User: The target is an anti-anti-sigma factor from Thermomonosporaceae.

Target sequence: MTVWRITDGEGGLDSGARAAAPRYDIVEHDTALLRIAAASASPRLQMSGEIDVSNAPDVGNALHAAQARMPGDLHVDLTAVEFVDVAGLRAFTKAARDLDEHGRLLVLHAVSPHIDRLFAMIGWHTSPGLQIHCRPRR

Starting nanobody, numbered sequentially along the chain: EVQLVESGGGLVQAGGSLGLSCSASGLISRIKSTGWYRQAPGKQREFVARIYSDGSIKYADTVKGRFTISRDNAKNTVYLQMNSLKPEDTAVYYCSSVLYSAPRYWGQGTLVTVSS

The two are predicted to dock like this:
Amino acid sequence: MTVWRITDGEGGLDSGARAAAPRYDIVEHDTALLRIAAASASPRLQMSGEIDVSNAPDVGNALHAAQARMPGDLHVDLTAVEFVDVAGLRAFTKAARDLDEHGRLLVLHAVSPHIDRLFAMIGWHTSPGLQIHCRPRR
Amino acid sequence: EVQLVESGGGLVQAGGSLGLSCSASGLISRIKSTGWYRQAPGKQREFVARIYSDGSIKYADTVKGRFTISRDNAKNTVYLQMNSLKPEDTAVYYCSSVLYSAPRYWGQGTLVTVSS
């Protein structure tokens, strides 16, 4: 997994060494369907599983808690998320809008091509404060 | 890749005005928004103002009514006009551009010092 650098002007450790992976030491949500973990030392979250109407509020709450805990752009690793319904997409766009009010971004990393296409089909890929980084194709 | 260069910083007396510029070069057609941030010694970097590609604008509450952001598309330059300056506005001012699908870019910063 590629470690994303902090975008608030703090330099990464790119000079001749690989950046250390974030430690996701806060468990915000942990069910059979969805796990959400946050880093205590940086504004980052990792999600795995499926996001739907049953857990979209938990996604929103985790994003809000992370926003309140740390300054700067908020980064979400979606490597292990293959499904998001409209309620989940809305949770992300709402969080992005909230962050945008303070000049901050919600940055979604490793978004599957399917989820990226869903954002585009409903026109939410251009939402204020939202930035989507799609997974590489093979 | 986008490169951003700030200019216009300097020393100004309280109550005075100063204009900052941010010139962009490189893959500028992909820029979603360009904004100004500032960092005073010992403080976290804070948002000042942003202008989006569609022309919409946002300001931080602390600068509304005093600062104006604008853009000259022909020169690929974003401006920050700062009026009614206070010593609390003393900071290094940074320009930042947000793209749709790439990490955000930052300039090197320009120092603004507001003396009493």

Every structure and binding outcome here comes from prediction, and nothing is measured.

Does A102R weaken or strengthen this binder's grip on the target?

Reply: It weakens the predicted grip. The binder's A102, in CDR3, makes a backbone hydrogen bond to target Q131, and with arginine there the model finds no reliable binding pose. Arginine has the same backbone, so its long, charged side chain may be hard to accommodate in this design. The starting sequence remains the current lead.

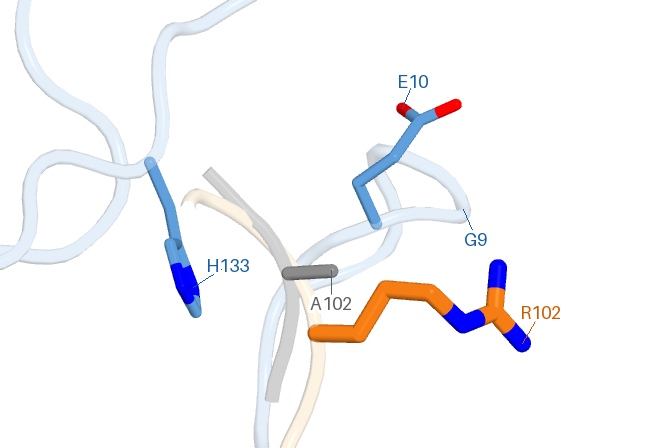
A102R near target G9, E10 and H133, with the old side chain in gray, the new one in orange and target residues in blue. The close-ups each come from a single predicted structure, whose polar contacts are dashed; the text follows the consensus of the predictions, so the two can differ.

User: Does S33Y give better affinity than the current lead has?

Reply: Yes, better predicted affinity. S33, in the binder's CDR1, has no stable contact with the target. Tyrosine reaches much farther, hydrogen bonding to target D100 and the G129 backbone and resting against P128, a plausible source of the gain.

The binder also repositions. Its framework Y37 trades a hydrogen bond to the target's G103 backbone for one to D100, its Q44 moves from target P71 to H102, and its F47 leaves H102. The S33Y variant becomes the current lead.

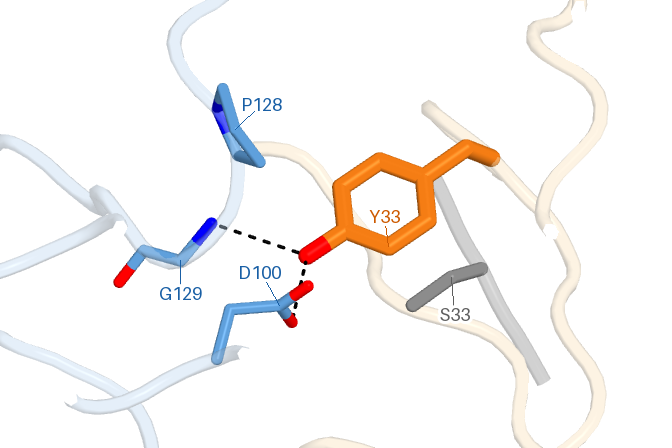
S33Y with target D100, P128 and G129.

User: How should the K32R variant be ranked against the current lead?

Reply: Level with it in predicted binding. The binder's K32, in CDR1, lies against target T126 and hydrogen bonds to the backbone of S127 and L130. Arginine keeps these contacts and adds a bond to the T126 backbone, without apparent benefit. Either long, positive side chain seems to suit the backbone carbonyls here. The lead keeps K32.

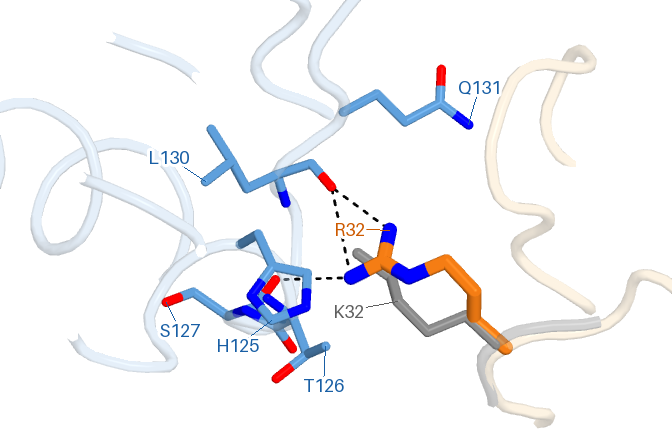
K32R with target H125, T126, S127, L130 and Q131.

User: Claim: the Y33E variant is a better binder than the current lead. Agree or disagree?

Reply: Disagree; it is predicted to bind far worse. The binder's Y33 engages target D100, P128 and G129, whereas the glutamate variant cannot be placed with confidence. Glutamate has no ring to lay against the proline and would bring a negative charge toward D100, both likely liabilities. Y33 stays.

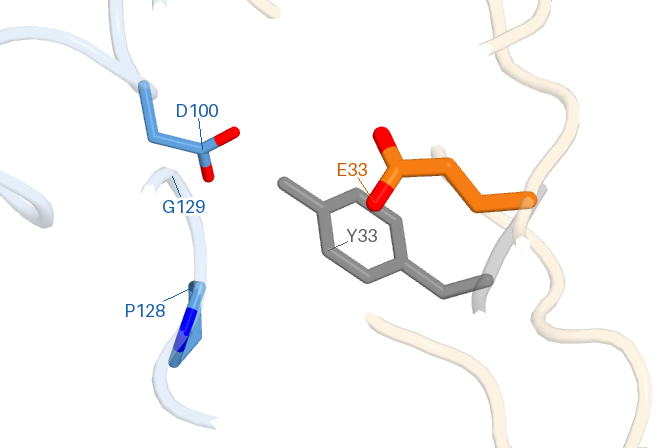
Y33E beside target D100, P128 and G129.

User: Were the binder to carry L99M, how would it fare relative to the current lead?

Reply: Likely on par, according to the predictions. The binder's L99, in CDR3, hydrogen bonds to target Q131 through its backbone, and methionine does the same. Exchanging one greasy side chain for another of similar size appears to change little, and L99 is retained.

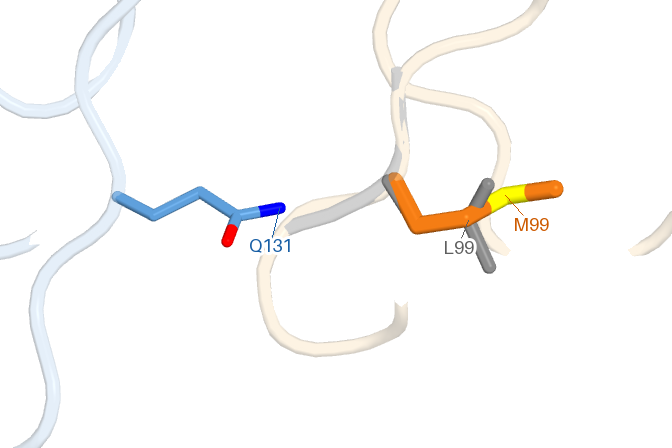
L99M with target Q131.

User: Would Y33A be a step backward for this binder?

Reply: Yes, predicted binding worsens sharply. Alanine's methyl group cannot replace tyrosine's hydrogen bonds to target D100 and G129 or its broad surface against P128, and no dependable pose emerges. Since alanine is uncharged, losing the tyrosine seems to be damaging even without charge repulsion. The lead is unchanged.

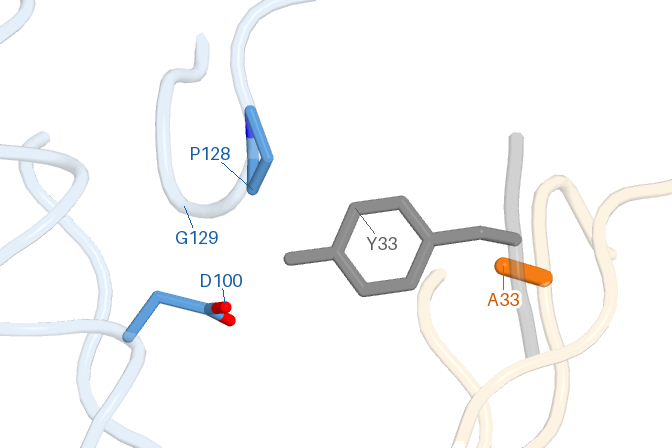
Y33A alongside target D100, P128 and G129.

User: Does Y100T weaken or strengthen the binder's grip?

Reply: It weakens the modelled grip. The binder's Y100, in CDR3, only grazes target Q131 and I132, yet with the small, branched threonine the binding pose becomes uncertain. Such faint contacts do not explain the loss, though the tyrosine might help shape the loop. Y100 stays.

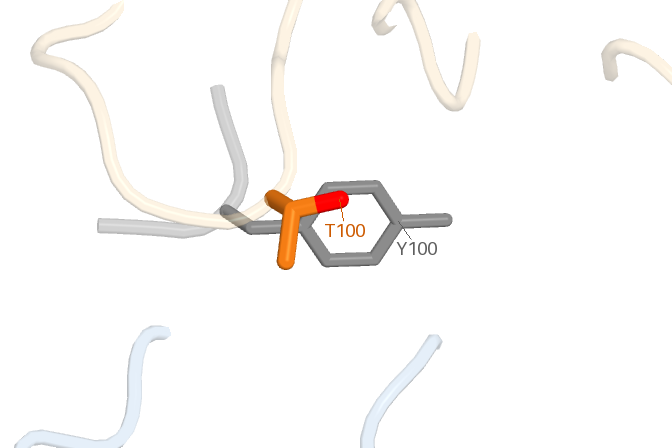
Y100T, with no target residue near enough to be drawn.

User: Does Y100L give better affinity than the current lead has?

Reply: No, poorer computed affinity. In place of tyrosine's glancing contact with target Q131 and I132, the leucine variant yields no trustworthy pose. Leucine is larger and more hydrophobic than threonine, so hydrophobicity alone seems insufficient at this position. The lead keeps its tyrosine.

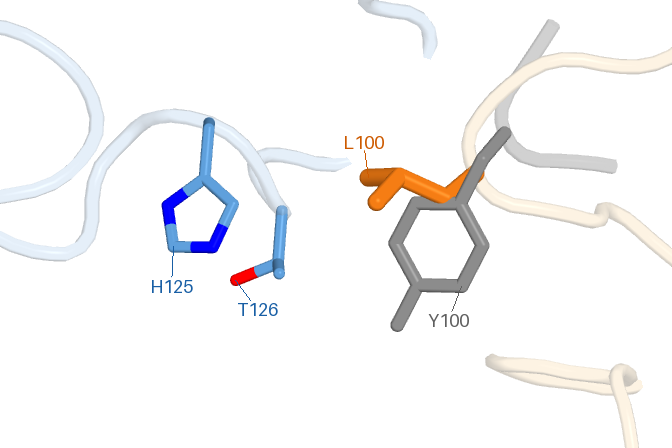
Y100L with target H125 and T126.

User: Where does the L99Q variant rank against the current lead?

Reply: Level with it in the predictions. Glutamine preserves the backbone hydrogen bond to target Q131. A polar side chain serves as well as leucine or methionine, which suggests that these three contribute mainly through the main chain. The mutation is not carried forward.

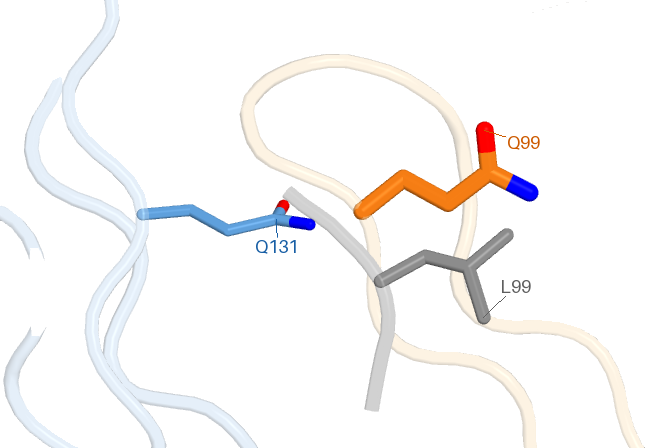
L99Q beside target Q131.

User: Claim: R104Y on the binder improves on the current lead. Agree or disagree?

Reply: Disagree; binding is expected to be much worse. The binder's R104, in CDR3, forms a salt bridge with target D100, hydrogen bonds to the G103 backbone and lies against G103 and L105. With tyrosine, the model cannot settle on a pose. A neutral ring offers bulk but probably cannot replace arginine's combination of charge, reach and hydrogen bond donors. The arginine stays.

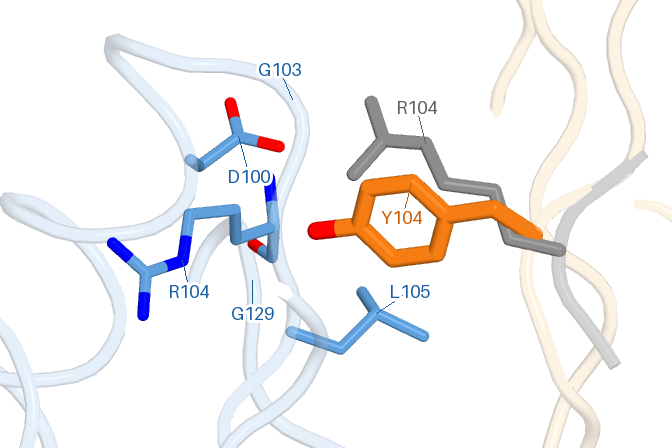
Binder R104Y laid onto the earlier design's pose, with target D100, G103, L105 and G129.

User: Were the binder to carry L99F, how would it fare against the target?

Reply: Likely better than the current lead, by prediction. Phenylalanine makes the same backbone hydrogen bond to target Q131 as leucine, while the neighboring binder residue, Y100, gains contact with target H125. As methionine and glutamine bring no gain, the larger, rigid ring may act indirectly by adjusting how CDR3 sits. The current lead now carries S33Y and L99F.

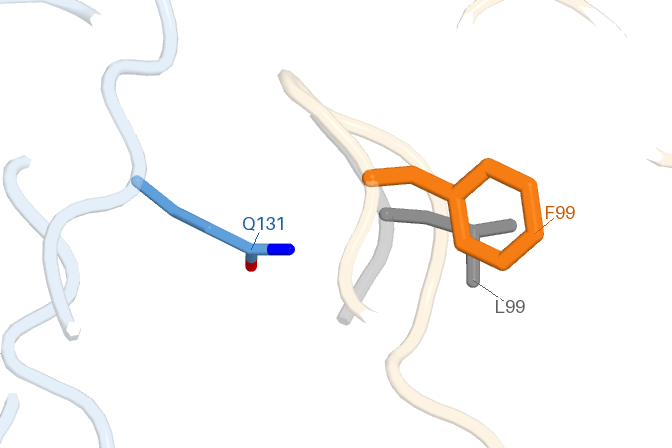
L99F alongside target Q131.

User: Would Y100F be a step backward?

Reply: No, the prediction is more like standing still. In this lead, the binder's Y100 rests against target H125 and T126, and phenylalanine does likewise. The hydroxyl therefore looks dispensable. Taken with the threonine and leucine results in the previous lead, this points to the aromatic ring as the useful feature. Y100 is retained.

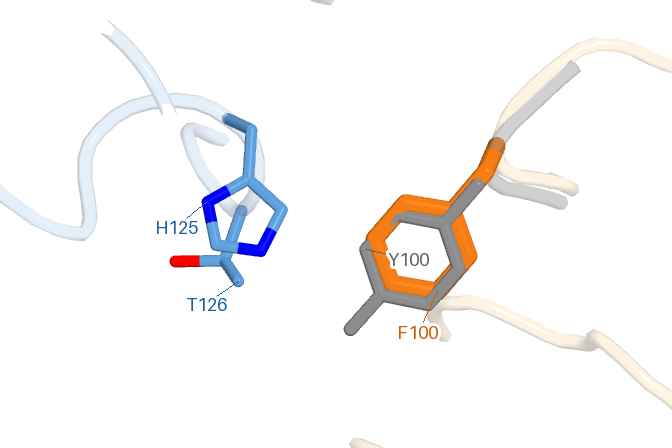
Y100F beside target H125 and T126.

User: Does R104T weaken or strengthen the binder's hold on the target?

Reply: It greatly weakens the predicted hold. Threonine is short and neutral, so it cannot reproduce arginine's salt bridge to target D100 and is unlikely to span the contacts with G103 and L105. No convincing pose is found, and the lead keeps its arginine.

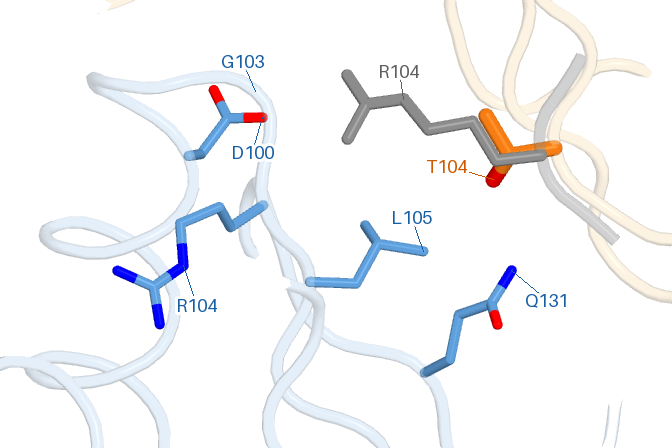
Binder R104T superimposed on the earlier design's pose, with target D100, G103, L105 and Q131.

User: Does R50F give better affinity than the current lead has?

Reply: No, far poorer predicted affinity. The binder's R50, in CDR2, forms a salt bridge with target D100 and touches P128. Phenylalanine instead meets target G103, and the pose changes. Binder K32 loses its bond to the target's H125 backbone and its packing against T126, and binder Y33 loses its bond to D100. The binder's Y37, Q44 and F47 regain their starting contacts with target G103, P71 and H102, respectively. R50 stays.

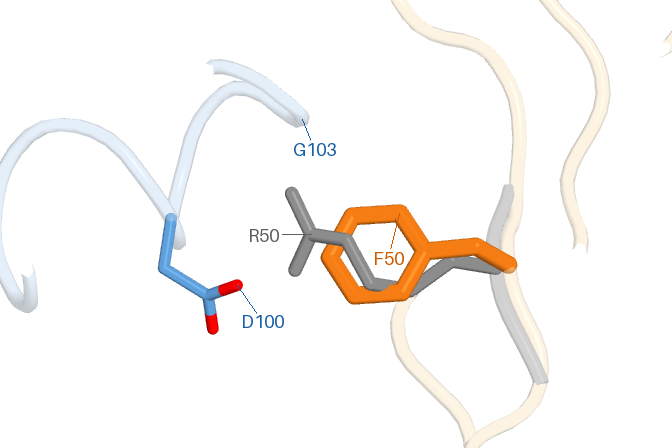
R50F with target D100 and G103, the old binder laid onto the new pose.

User: How should the binder's R104S variant be ranked against the current lead?

Reply: Far below it in predicted binding. Serine is too small to stand in for arginine against target D100, G103 and L105, and the model cannot place the variant reliably. Tyrosine, threonine and serine differ in size but all lack a positive charge, which suggests that the salt bridge matters. The lead keeps R104.

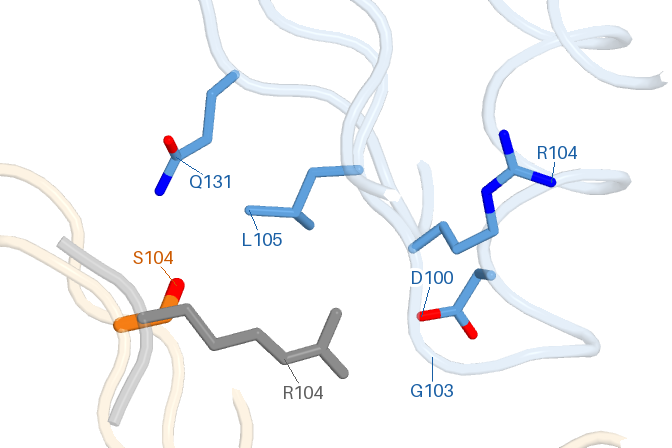
Binder R104S laid onto the earlier design's pose, with target D100, G103, L105 and Q131.

User: Claim: the R50M variant is a better binder than the current lead. Agree or disagree?

Reply: Disagree; it is about equal in computed binding. Methionine gives up the salt bridge and the contact with target P128, settling against D100 and G103. The pose moves much as it does with phenylalanine, with the same gains and losses elsewhere. Neither that movement nor the missing charge is therefore enough to explain the R50F result. A flexible chain may fit beside D100 where a rigid ring cannot. The lead keeps R50.

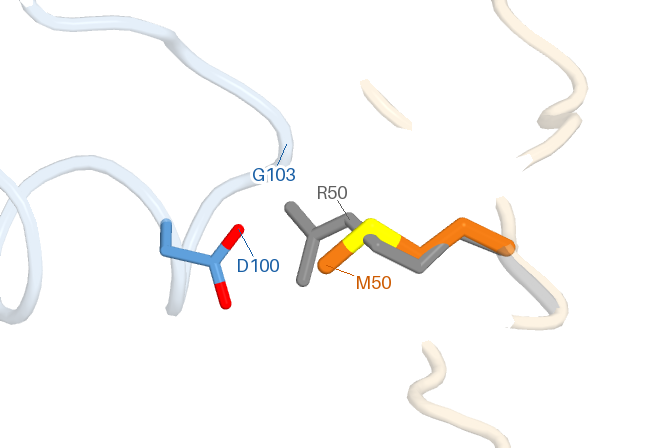
R50M beside target D100 and G103, with the old binder superimposed on the new pose.

User: Were the binder to carry A102R now, how would it fare relative to the current lead?

Reply: Likely far better, according to the predictions. Alanine and arginine both make the backbone hydrogen bond to target Q131, so the contacts do not explain the gain. The same mutation is unfavorable in the starting design, which lacks S33Y and L99F. Those changes may position CDR3 so that arginine is useful, but no variant separates their roles. A102R joins them in the current lead.

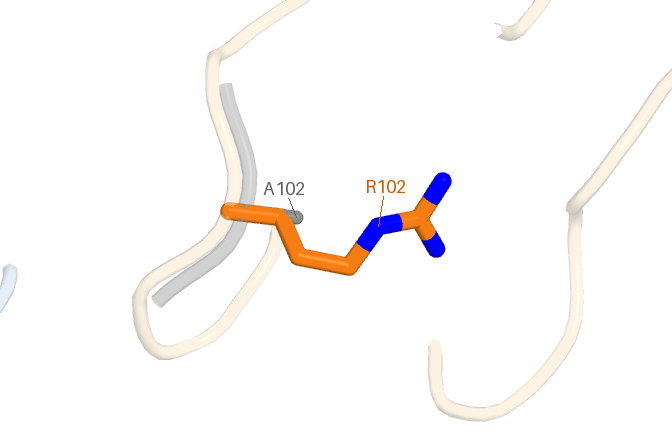
A102R, with no target residue close enough to be drawn.

User: Would Y33L be a step backward for this binder?

Reply: Yes, modelled binding worsens greatly. Leucine makes no lasting target contact, giving up tyrosine's interactions with D100, P128 and G129. The binder shifts: its K32 loses the bond to target H125 and the packing against T126, its Y37 switches its hydrogen bond from D100 to the G103 backbone, and its F47 moves against H102 and G103. Serine, glutamate, alanine and leucine all fall short here, suggesting a need for tyrosine's reach and ring. Y33 stays.

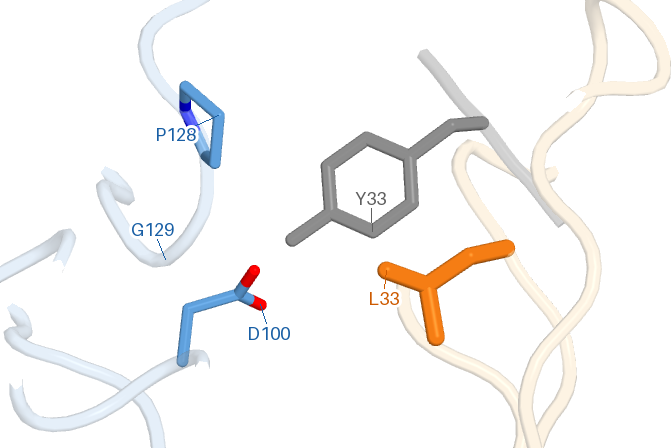
Y33L with target D100, P128 and G129.

User: Which design comes out best overall?

Reply: The one carrying S33Y, L99F and A102R. It is predicted to bind far better than the start, with a confidently modelled interface.

Final sequence: EVQLVESGGGLVQAGGSLGLSCSASGLISRIKYTGWYRQAPGKQREFVARIYSDGSIKYADTVKGRFTISRDNAKNTVYLQMNSLKPEDTAVYYCSSVFYSRPRYWGQGTLVTVSS

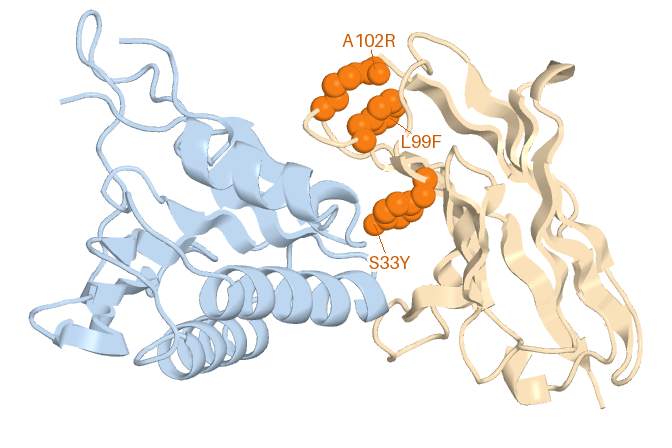
The whole final complex, with the target in pale blue, the binder in pale orange and side chains that differ from the start as orange spheres.

User: What does this target want from a binder?

Reply: The predictions favor surrounding target D100 with positive charges and hydrogen bond donors, here the binder's R104, R50, Y33 and Y37. Arginine at binder position 104 and tyrosine at 33 look essential, as every alternative tried fares worse. Position 50 accepts arginine or flexible methionine, and position 32 accepts lysine or arginine to engage the target backbone around S127 and L130.

In CDR3, they favor backbone hydrogen bonds from binder positions 99, 101 and 102 to the target strand at Q131 and H133, with phenylalanine at 99 and an aromatic ring at 100 against target H125 and T126. Arginine at 102 is favored in the design that already has Y33 and F99.

They disfavor small, acidic or aliphatic residues at 33, replacing the arginine at 104, phenylalanine at 50 and removing the ring at 100.